Designing a minibinder for a Rhizobacter glycosyltransferase 2-like protein

A lone tryptophan, set on a strand among helices and arginine-rich loops, marks the binding site on this glycosyltransferase 2-like domain-containing protein from Rhizobacter sp. Root1221. All structures and outcomes described here come from computer models, and none has been checked by experiment.

The target's sequence is: MGGIVSITALILSREPVTMMLPAGVVALNHCETFTTTAGIHAARRRALARVRTEHVFFLDSDDSLPHDIADVLDECVAAGRPLAYTDELTVRPGMAPLRSRPAPYDPVVHAGSPLMVHHLALMQTAAALSALRLIPSGDVWIEHPLYWQVAQGGAAYVPRVGYHWHRRMNGMHRASGIVAAQARGTAWCIRRSGADEFKRRTRDAAVARAAGF

The 66-residue starting binder is: MDLEEIFLEVLRDLGLDDDDDYVFFKENALELIKYNYPDTDDKAEIKKAFKESLDEFVKVMEEDDD

Structure prediction before any mutation:
């Protein structure tokens, strides 16, 4: 790892958290109380505006990073793209970890699939701030349109595990309207990518699946 | 629990079941349900979430021609 701090791990939480981070990565704890999707959206915008490093990624306070994360982040930076994203390990109590492998970037596929770019998603800070000016404000779950918009400047898939997403078996609580806010973000992405092309490609894939291809 | 069958029920309830466009909504709606409700077997809760998702997709496809 180089000696210059170039990456911010942006932690949005109700209370400050201490997390183990490699050299070259600085935590930005942005503490807010938010109970609505609009509040979450506004908080993420405010948090991103505080970032002073060349790169940034979101880090949820209840998740963890792989022990080799410094090497993974170096590879993400070296890709030289506005967005670099990795595999994710889903960790649930009592179950074997499950590794996602999202695939090389395709903007039309990403427009309809928020989880294609989920964790870890490293953004060039300047590209993220520019994207914030283009994506919807208001009651929208910001991550999908943010990542999609950043990725239109270029995206790199780094096929390494960059993130451990800790999911609970039970007790998941849904904020009112979160599914609708997620759907609004995805719908925006579909329209920006070209709704006719998205429909055609989705229909062709469904036809091929039904035919056994 | 057969999430695809529940999705088809919601399409029928909304009068969208003969619309070829539901194909492109299906995969996203399933992804959102798997993301937000990984362990639920409450069919009514799942139907409500699918409806919320479809309501938004239909509105955007009909309203935003900018």
């Amino acid at each position: 790892m180089g000696g210059i701090v170039s990456i911010t791990a942006l932690i949005l939480s109700r209370e400050p958290v201490t997390m183990m981070l490699p050299a070259g990565v600085v935590a930005l704890n942005h503490c807010e109380t938010f109970t609505t999707t609009a509040g979450i959206h506004a908080a993420r915008r405010r948090a991103l505006a505080r970032v002073r490093t060349e790169h940034v990624f979101f880090l949820d306070s209840d998740d963890s990073l792989p022990h080799d994360i410094a090497d993974v982040l170096d590879e993400c930076v070296a890709a030289g793209r506005p967005l670099a994203y990795t595999d994710e390990l889903t960790v649930r109590p009592g179950m074997a970890p499950l590794r996602s492998r999202p695939a090389p970037y395709d903007p039309v596929v990403h427009a309809g699939s928020p989880l294609m770019v989920h964790h870890l998603a490293l953004m060039q800070t300047a590209a993220a701030l520019s994207a914030l000016r283009l994506i919807p404000s208001g009651d929208v779950w910001i991550e999908h349109p943010l990542y999609w918009q950043v990725a239109q400047g270029g995206a790199a898939y780094v096929p390494r595990v960059g993130y451990h997403w800790h999911r609970r078996m039970n007790g998941m609580h849904r904020a009112s309207g979160i599914v609708a806010a997620q759907a609004r973000g995805t719908a925006w992405c579909i329209r920006r990518s070209g709704a006719d092309e998205f429909k055609r490609r989705t229909r062709d894939a469904a036809v091929a699946r039904a035919a056994g291809f | 629990m057969d999430l695809e069958e529940i999705f088809l029920e919601v399409l029928r309830d909304l009068g969208l079941d003969d619309d070829d466009d539901y194909v492109f909504f299906k995969e996203n709606a399933l992804e959102l349900i798997k993301y937000n409700y990984p362990d639920t077997d409450d069919k009514a809760e799942i139907k409500k979430a699918f409806k919320e998702s479809l309501d938004e997709f239909v509105k955007v496809m009909e309203e935003d021609d900018d």

The binder meets the target with its second and third helices and nearby loops. Each design is made from, and compared with, the current lead, initially the starting binder. All mutations are in the binder.

What happens with V23I/Y35Q, both in helix 2? The design is predicted to bind more weakly, and neither mutation is kept. Position 23 has no lasting target contact as valine or isoleucine. Gln35, like the tyrosine before it, lies against the target's Leu115 and Trp165 and keeps a backbone hydrogen bond to Arg167. A slim polar side chain may cover these nonpolar partners less well than a ring, though the two mutations are not tested separately.

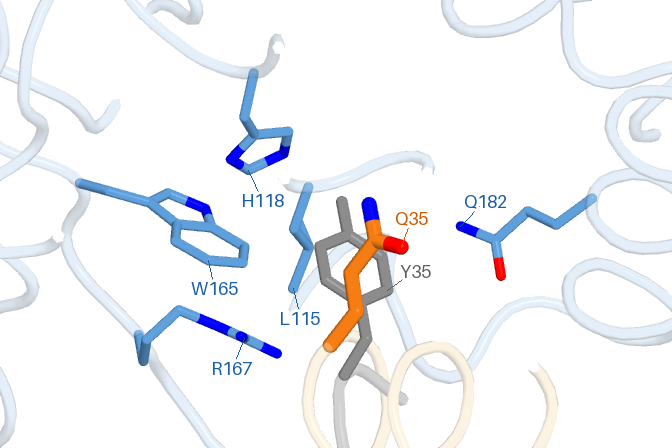
Y35Q beside the target's Leu115, His118, Trp165, Arg167 and Gln182, with the old side chain in gray, the new one in orange and target residues in blue. These views use one predicted model apiece and draw its polar contacts as dashes; a bond that most other predictions lack is treated as absent in the text.

How does E45D/S53L, in helix 3, compare? Predicted affinity is about the same, so the lead stays. The shorter Asp45 loses the salt bridge and packing that glutamate has with the target's Arg174. Leu53 rests against the target's Val179 and Ala183, which serine only grazes. A nonpolar gain may offset an ionic loss, or both may matter little.

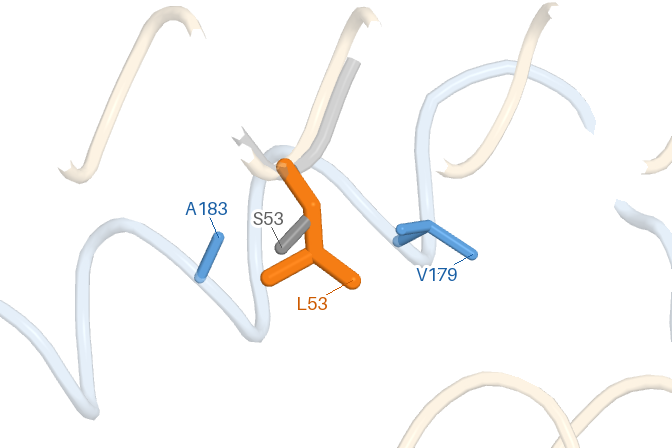
S53L with the target's Val179 and Ala183.

What does E31Q do in helix 2? It leaves predicted affinity essentially unchanged and is not adopted. Glu31 hydrogen-bonds to the target's Ser113 and lies against Ser113 and Leu115, whereas glutamine hydrogen-bonds to the Leu115 backbone. This loop seems to accept a neutral polar partner as readily as a charged one.

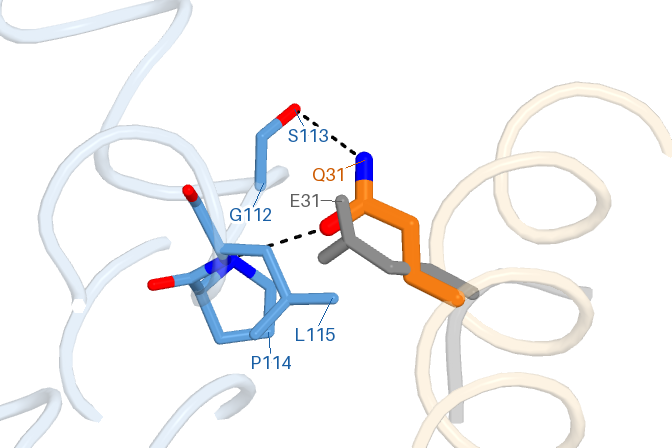
E31Q with the target's Gly112, Ser113, Pro114 and Leu115.

What comes of M61F, near the end of helix 3? Predicted affinity increases, and this design becomes the current lead. Methionine only brushes the target's Arg191, Ala195 and Lys199, while phenylalanine settles against Ala195 and Lys199. A broad, rigid ring probably suits the surface offered by the alanine and the lysine's hydrocarbon stem. Elsewhere, binder Tyr35 gains a hydrogen bond to the target's His118, and binder Ala49 contacts Val179.

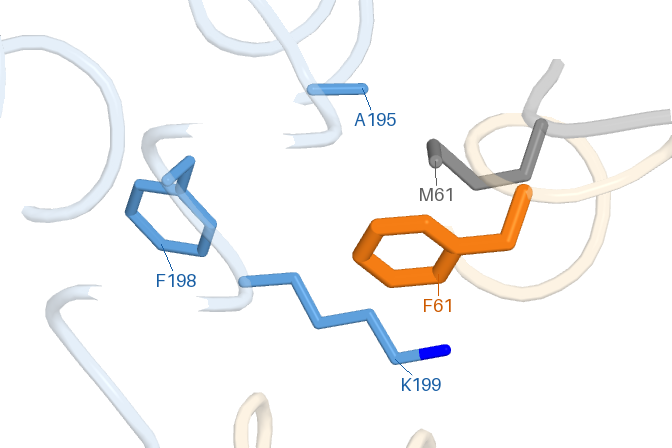
M61F with the target's Ala195, Phe198 and Lys199.

What is the effect of Y37F, in the loop after helix 2? Predicted affinity is far lower, and the mutation is discarded. In the current lead, Tyr37 only skims the target's Arg174 and Val179, yet with phenylalanine the model cannot place the binder reliably. Such light contacts do not explain the drop. Only a hydroxyl is removed, and since Tyr37 hydrogen-bonds to Arg174 in the starting complex, that group may help organize this region.

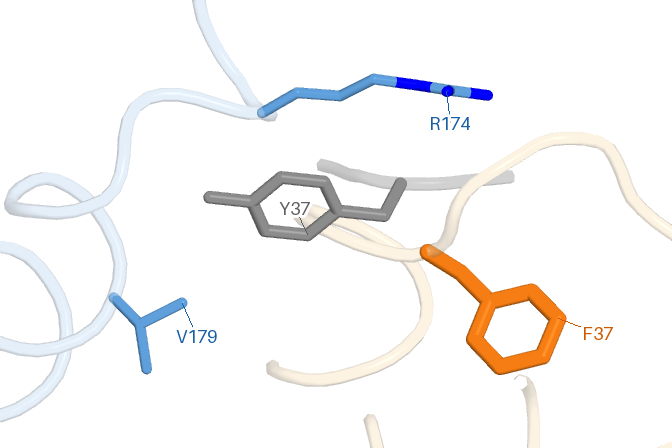
Y37F with the target's Arg174 and Val179.

What if that mutation is paired with one in helix 2, as V23L/Y37F? This design is also predicted to bind much more weakly, and the lead is unchanged. Val23 has no persistent target contact, Tyr37 has only its glancing ones, and the variant has no dependable pose. Y37F alone does the same, so all that can be said of Leu23 is that it provides no rescue.

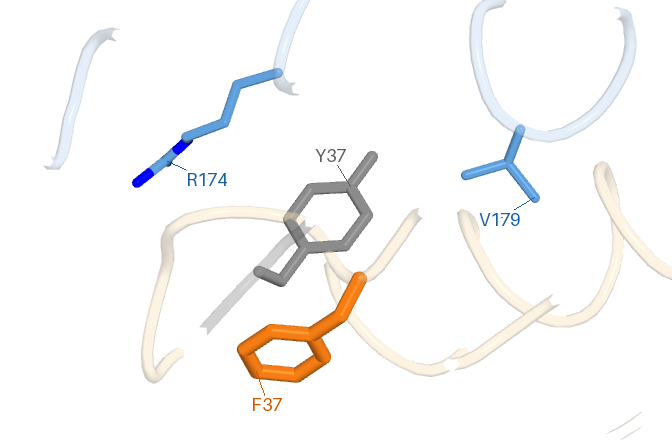
Y37F near the target's Arg174 and Val179, with the variant laid onto the earlier design's pose.

How does F25K, in helix 2, fare? It is far inferior by the score and is dropped. Phe25 lies against the target's Ile190, while the lysine variant yields no trustworthy complex. A charged amine is a poor match for isoleucine, and losing the ring might also unsettle the binder's own core.

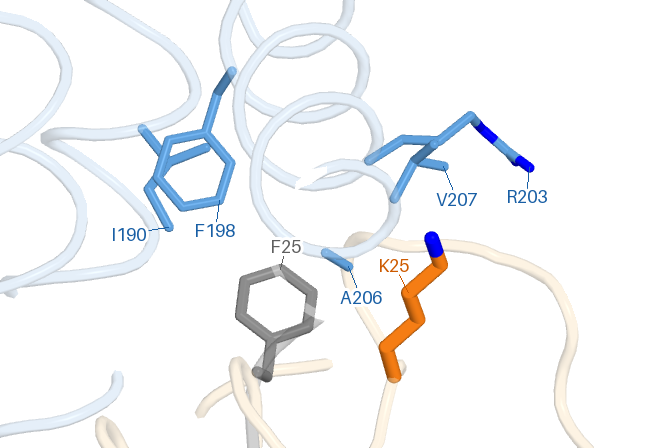
F25K near the target's Ile190, Phe198, Arg203, Ala206 and Val207, with the variant laid onto the earlier design's pose.

What about the same exchange in helix 3, F57K? Predicted affinity decreases, so phenylalanine stays. The ring covers the target's Ala183 and Thr186, whereas lysine keeps only Ala183. Binder Tyr37 picks up contact with Val179, but this apparently cannot make up for a thinner, charged side chain on a largely nonpolar helix face.

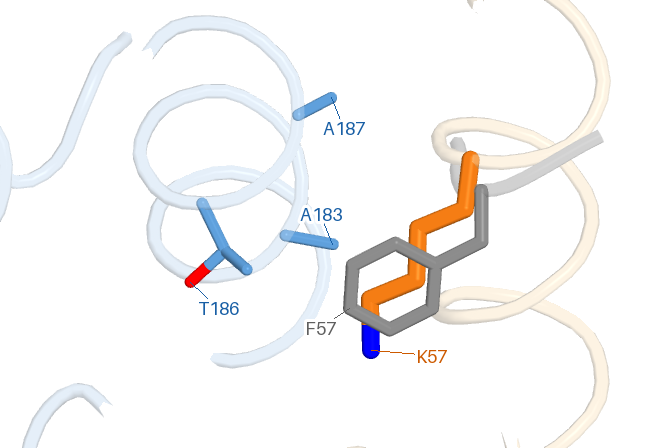
F57K with the target's Ala183, Thr186 and Ala187.

What does Y37V do to the loop? The design is predicted to bind far more weakly and is set aside. Valine just grazes the target's His173 instead of Arg174 and Val179, and the binder shifts. Binder Leu14 and Leu16 now reach the target's C-terminal end, but Phe24 leaves the target's Thr202, and salt bridges from binder Asp21 to Lys199 and Glu27 to Arg209 disappear. Tyrosine may therefore help set the position of the whole binder.

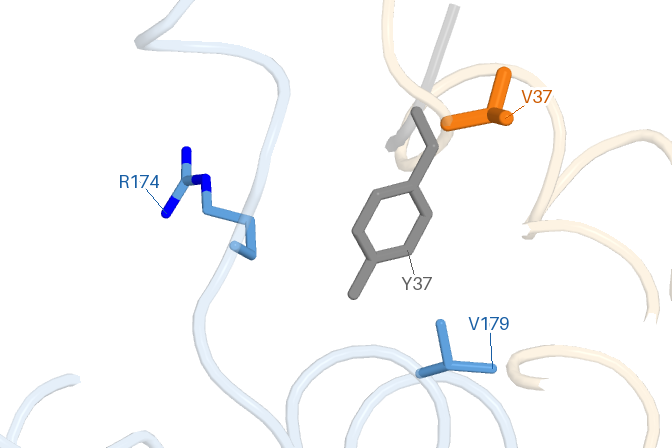
Y37V with the target's Arg174 and Val179.

What follows from S53A/D66Q, in helix 3 and at the C-terminus? Predicted affinity is much higher, and both mutations join Phe61 in the current lead. The contacts do little to explain this. Ala53, like serine, hardly reaches the target's Val179 and Ala183, and position 66 has no stable contact in either form. Binder Glu56 gains packing on the target's Ala180, while the Glu27 salt bridge to Arg209 is lost. Alanine may stabilize the helix and suit its nonpolar neighbors, and glutamine removes a charge from an acidic tail, but neither can be credited alone.

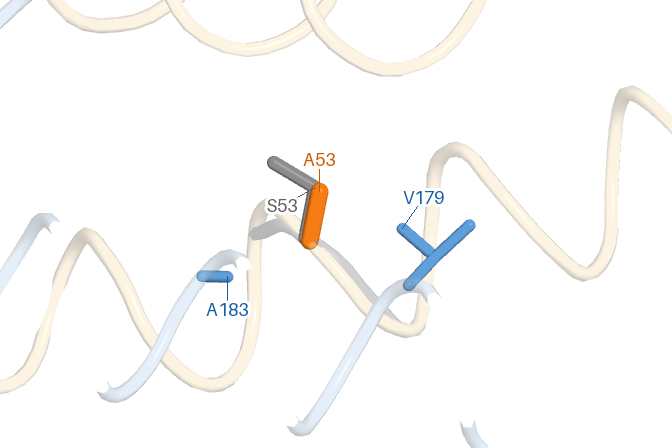
S53A with the target's Val179 and Ala183.

How does L32I, in helix 2, perform? Predicted affinity is lower, and leucine is retained. Isoleucine keeps leucine's contacts with the target's Gln182 and Ala183 and adds Val179, while binder Asn36 gains a hydrogen bond to Arg174. The added contacts evidently do not ensure a better fit. Branching close to the backbone may sit less comfortably in this helix.

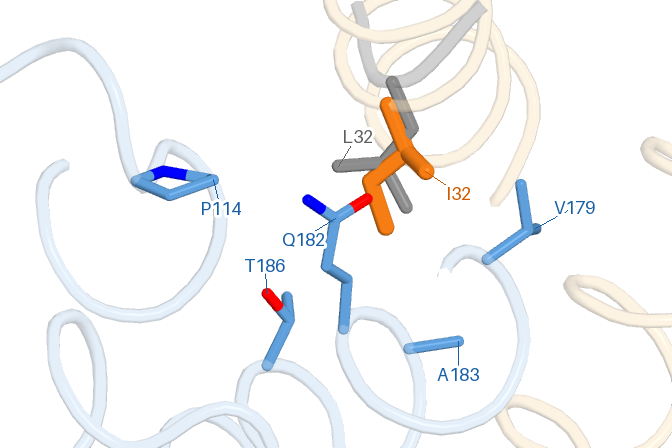
L32I with the target's Pro114, Val179, Gln182, Ala183 and Thr186.

And when a loop mutation accompanies it, in D19E/L32I? Predicted affinity decreases sharply, and neither is carried forward. Ile32 again adds the target's Val179 to Gln182 and Ala183, but binder Glu56 loses its packing on Ala180. The larger drop suggests a cost from Glu19 in this pairing, though not through a direct contact, since neither acid at position 19 consistently touches the target.

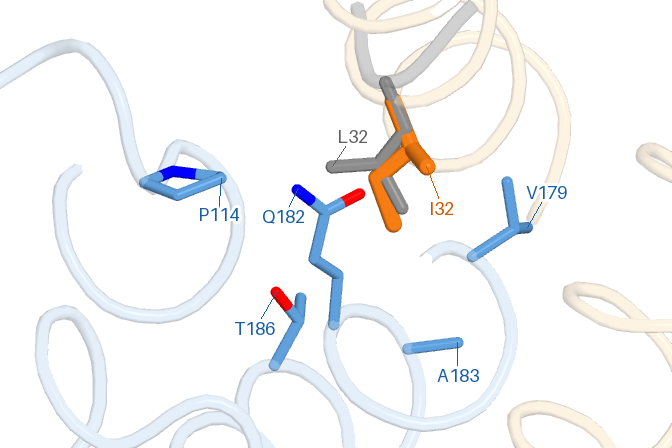
L32I, from the double mutant, with the target's Pro114, Val179, Gln182, Ala183 and Thr186.

What results from Y37F/E56G, in the loop and helix 3? The design is far inferior by the score and does not replace the lead. Tyr37 by now rests on the target's Arg174, whereas phenylalanine merely brushes Val179. Glycine gives up Glu56's salt bridge to the target's Arg184 and most of its packing on Ala180, Ala183 and Arg184. Binder Asp55 takes over the salt bridge, but Phe61 leaves Ala195 and Lys199. Glycine could also loosen the helix, although its share is unclear because Y37F is already costly alone.

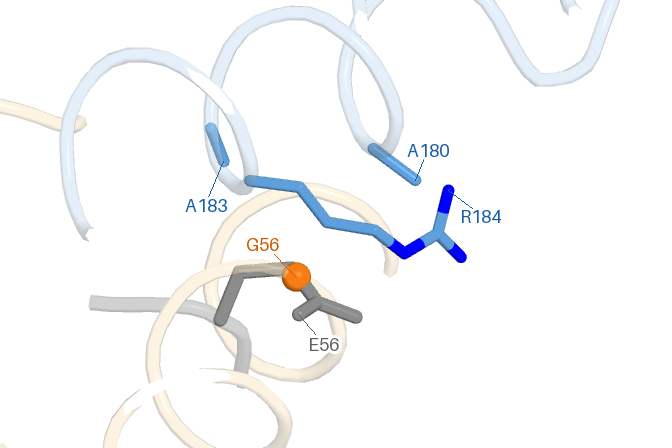
E56G with the target's Ala180, Ala183 and Arg184.

What happens with a larger ring in the loop, Y37W? Predicted affinity is far lower, so tyrosine remains. Tryptophan lies against the target's Arg92 instead of Arg174, and the binder moves. Despite some new packing, binder Phe24 loses Lys199, Pro38 loses Arg167, and Glu31 loses its hydrogen bond to Ser113. Taken with phenylalanine and valine, this suggests that the position needs tyrosine's particular combination of shape and hydroxyl.

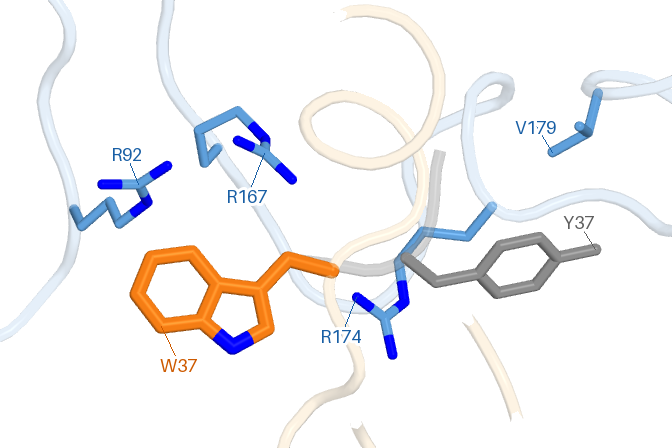
Y37W with the target's Arg92, Arg167, Arg174 and Val179.

What is the result of A49Y/A53D, one turn apart in helix 3? The design is predicted to bind much more weakly and is not kept. Both alanines face the target's Val179, with Ala49 in closer contact. The variant adopts a different pose, in which Tyr49 lies on the target's Arg174 and Asp53 forms a salt bridge with it while touching Val179. Bulk at 49 or charge at 53 may disturb this nonpolar patch. Size alone at 53 is a less likely cause, given the earlier tolerance of leucine.

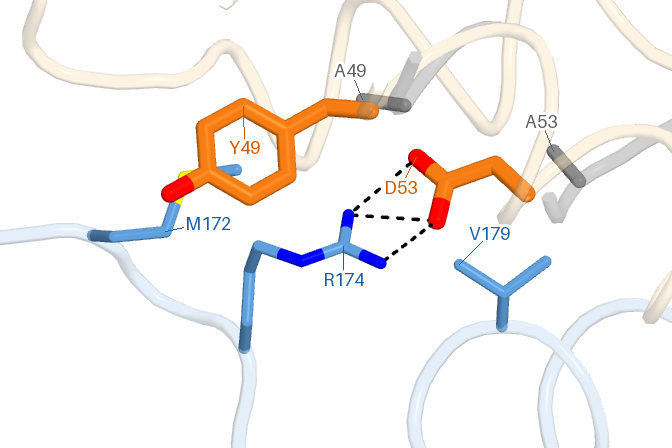
A49Y and A53D near the target's Met172, Arg174 and Val179, with the old binder laid onto the new pose.

How does E31L/V60Y, spanning both helices, turn out? Predicted affinity decreases steeply, and both mutations are rejected. In the lead, Glu31 hydrogen-bonds to the target's Ser113 and the Leu115 backbone, and Val60 nestles against Ala187, Ile190 and Arg191. No reliable pose emerges for the variant. Leucine's side chain cannot form those hydrogen bonds, and tyrosine may crowd valine's place, so either could be responsible.

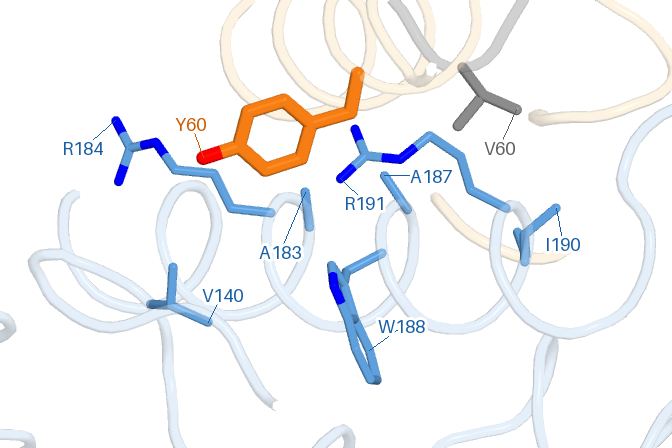
V60Y with the target's Val140, Ala183, Arg184, Ala187, Trp188, Ile190 and Arg191.

The best design overall carries S53A/M61F/D66Q. It is predicted to bind much more tightly than the starting binder, and its interface is modelled with confidence.

Its sequence is: MDLEEIFLEVLRDLGLDDDDDYVFFKENALELIKYNYPDTDDKAEIKKAFKEALDEFVKVFEEDDQ

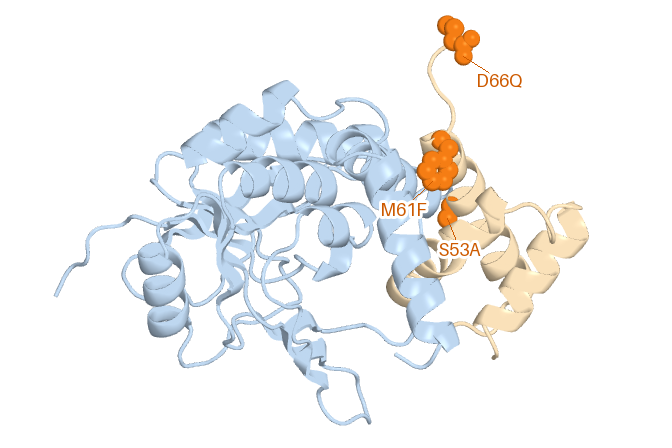
The whole final complex, with the target in pale blue, the binder in pale orange and the side chains that differ from the start as orange spheres.

For this target, the predictions favor nonpolar side chains along its helices. Binder Phe24 covers the target's Phe198, Lys199, Thr202 and Arg203, Leu32 and Phe57 meet the face around Ala183, Val60 sits at Ala187 and Ile190, and Phe61 rests on Ala195 and Lys199. Phe25 is worth keeping, as are alanines at 49 and 53 and Gln66, although the evidence for those three comes from paired mutations.

Around the target's loops, the models favor side chains capable of hydrogen bonding: glutamate or glutamine at binder position 31, Tyr35 against Trp165 and His118, and especially Tyr37 beside Arg174. Binder Asp39 and Glu56 supply salt bridges to the target's Arg92 and Arg184. The predictions argue against lysine at 25 or 57, isoleucine at 32 and every replacement tried for Tyr37. More tentatively, they discourage glutamate at 19, leucine at 31, glutamine at 35, bulky rings at 49 or 60, aspartate at 53 and glycine at 56.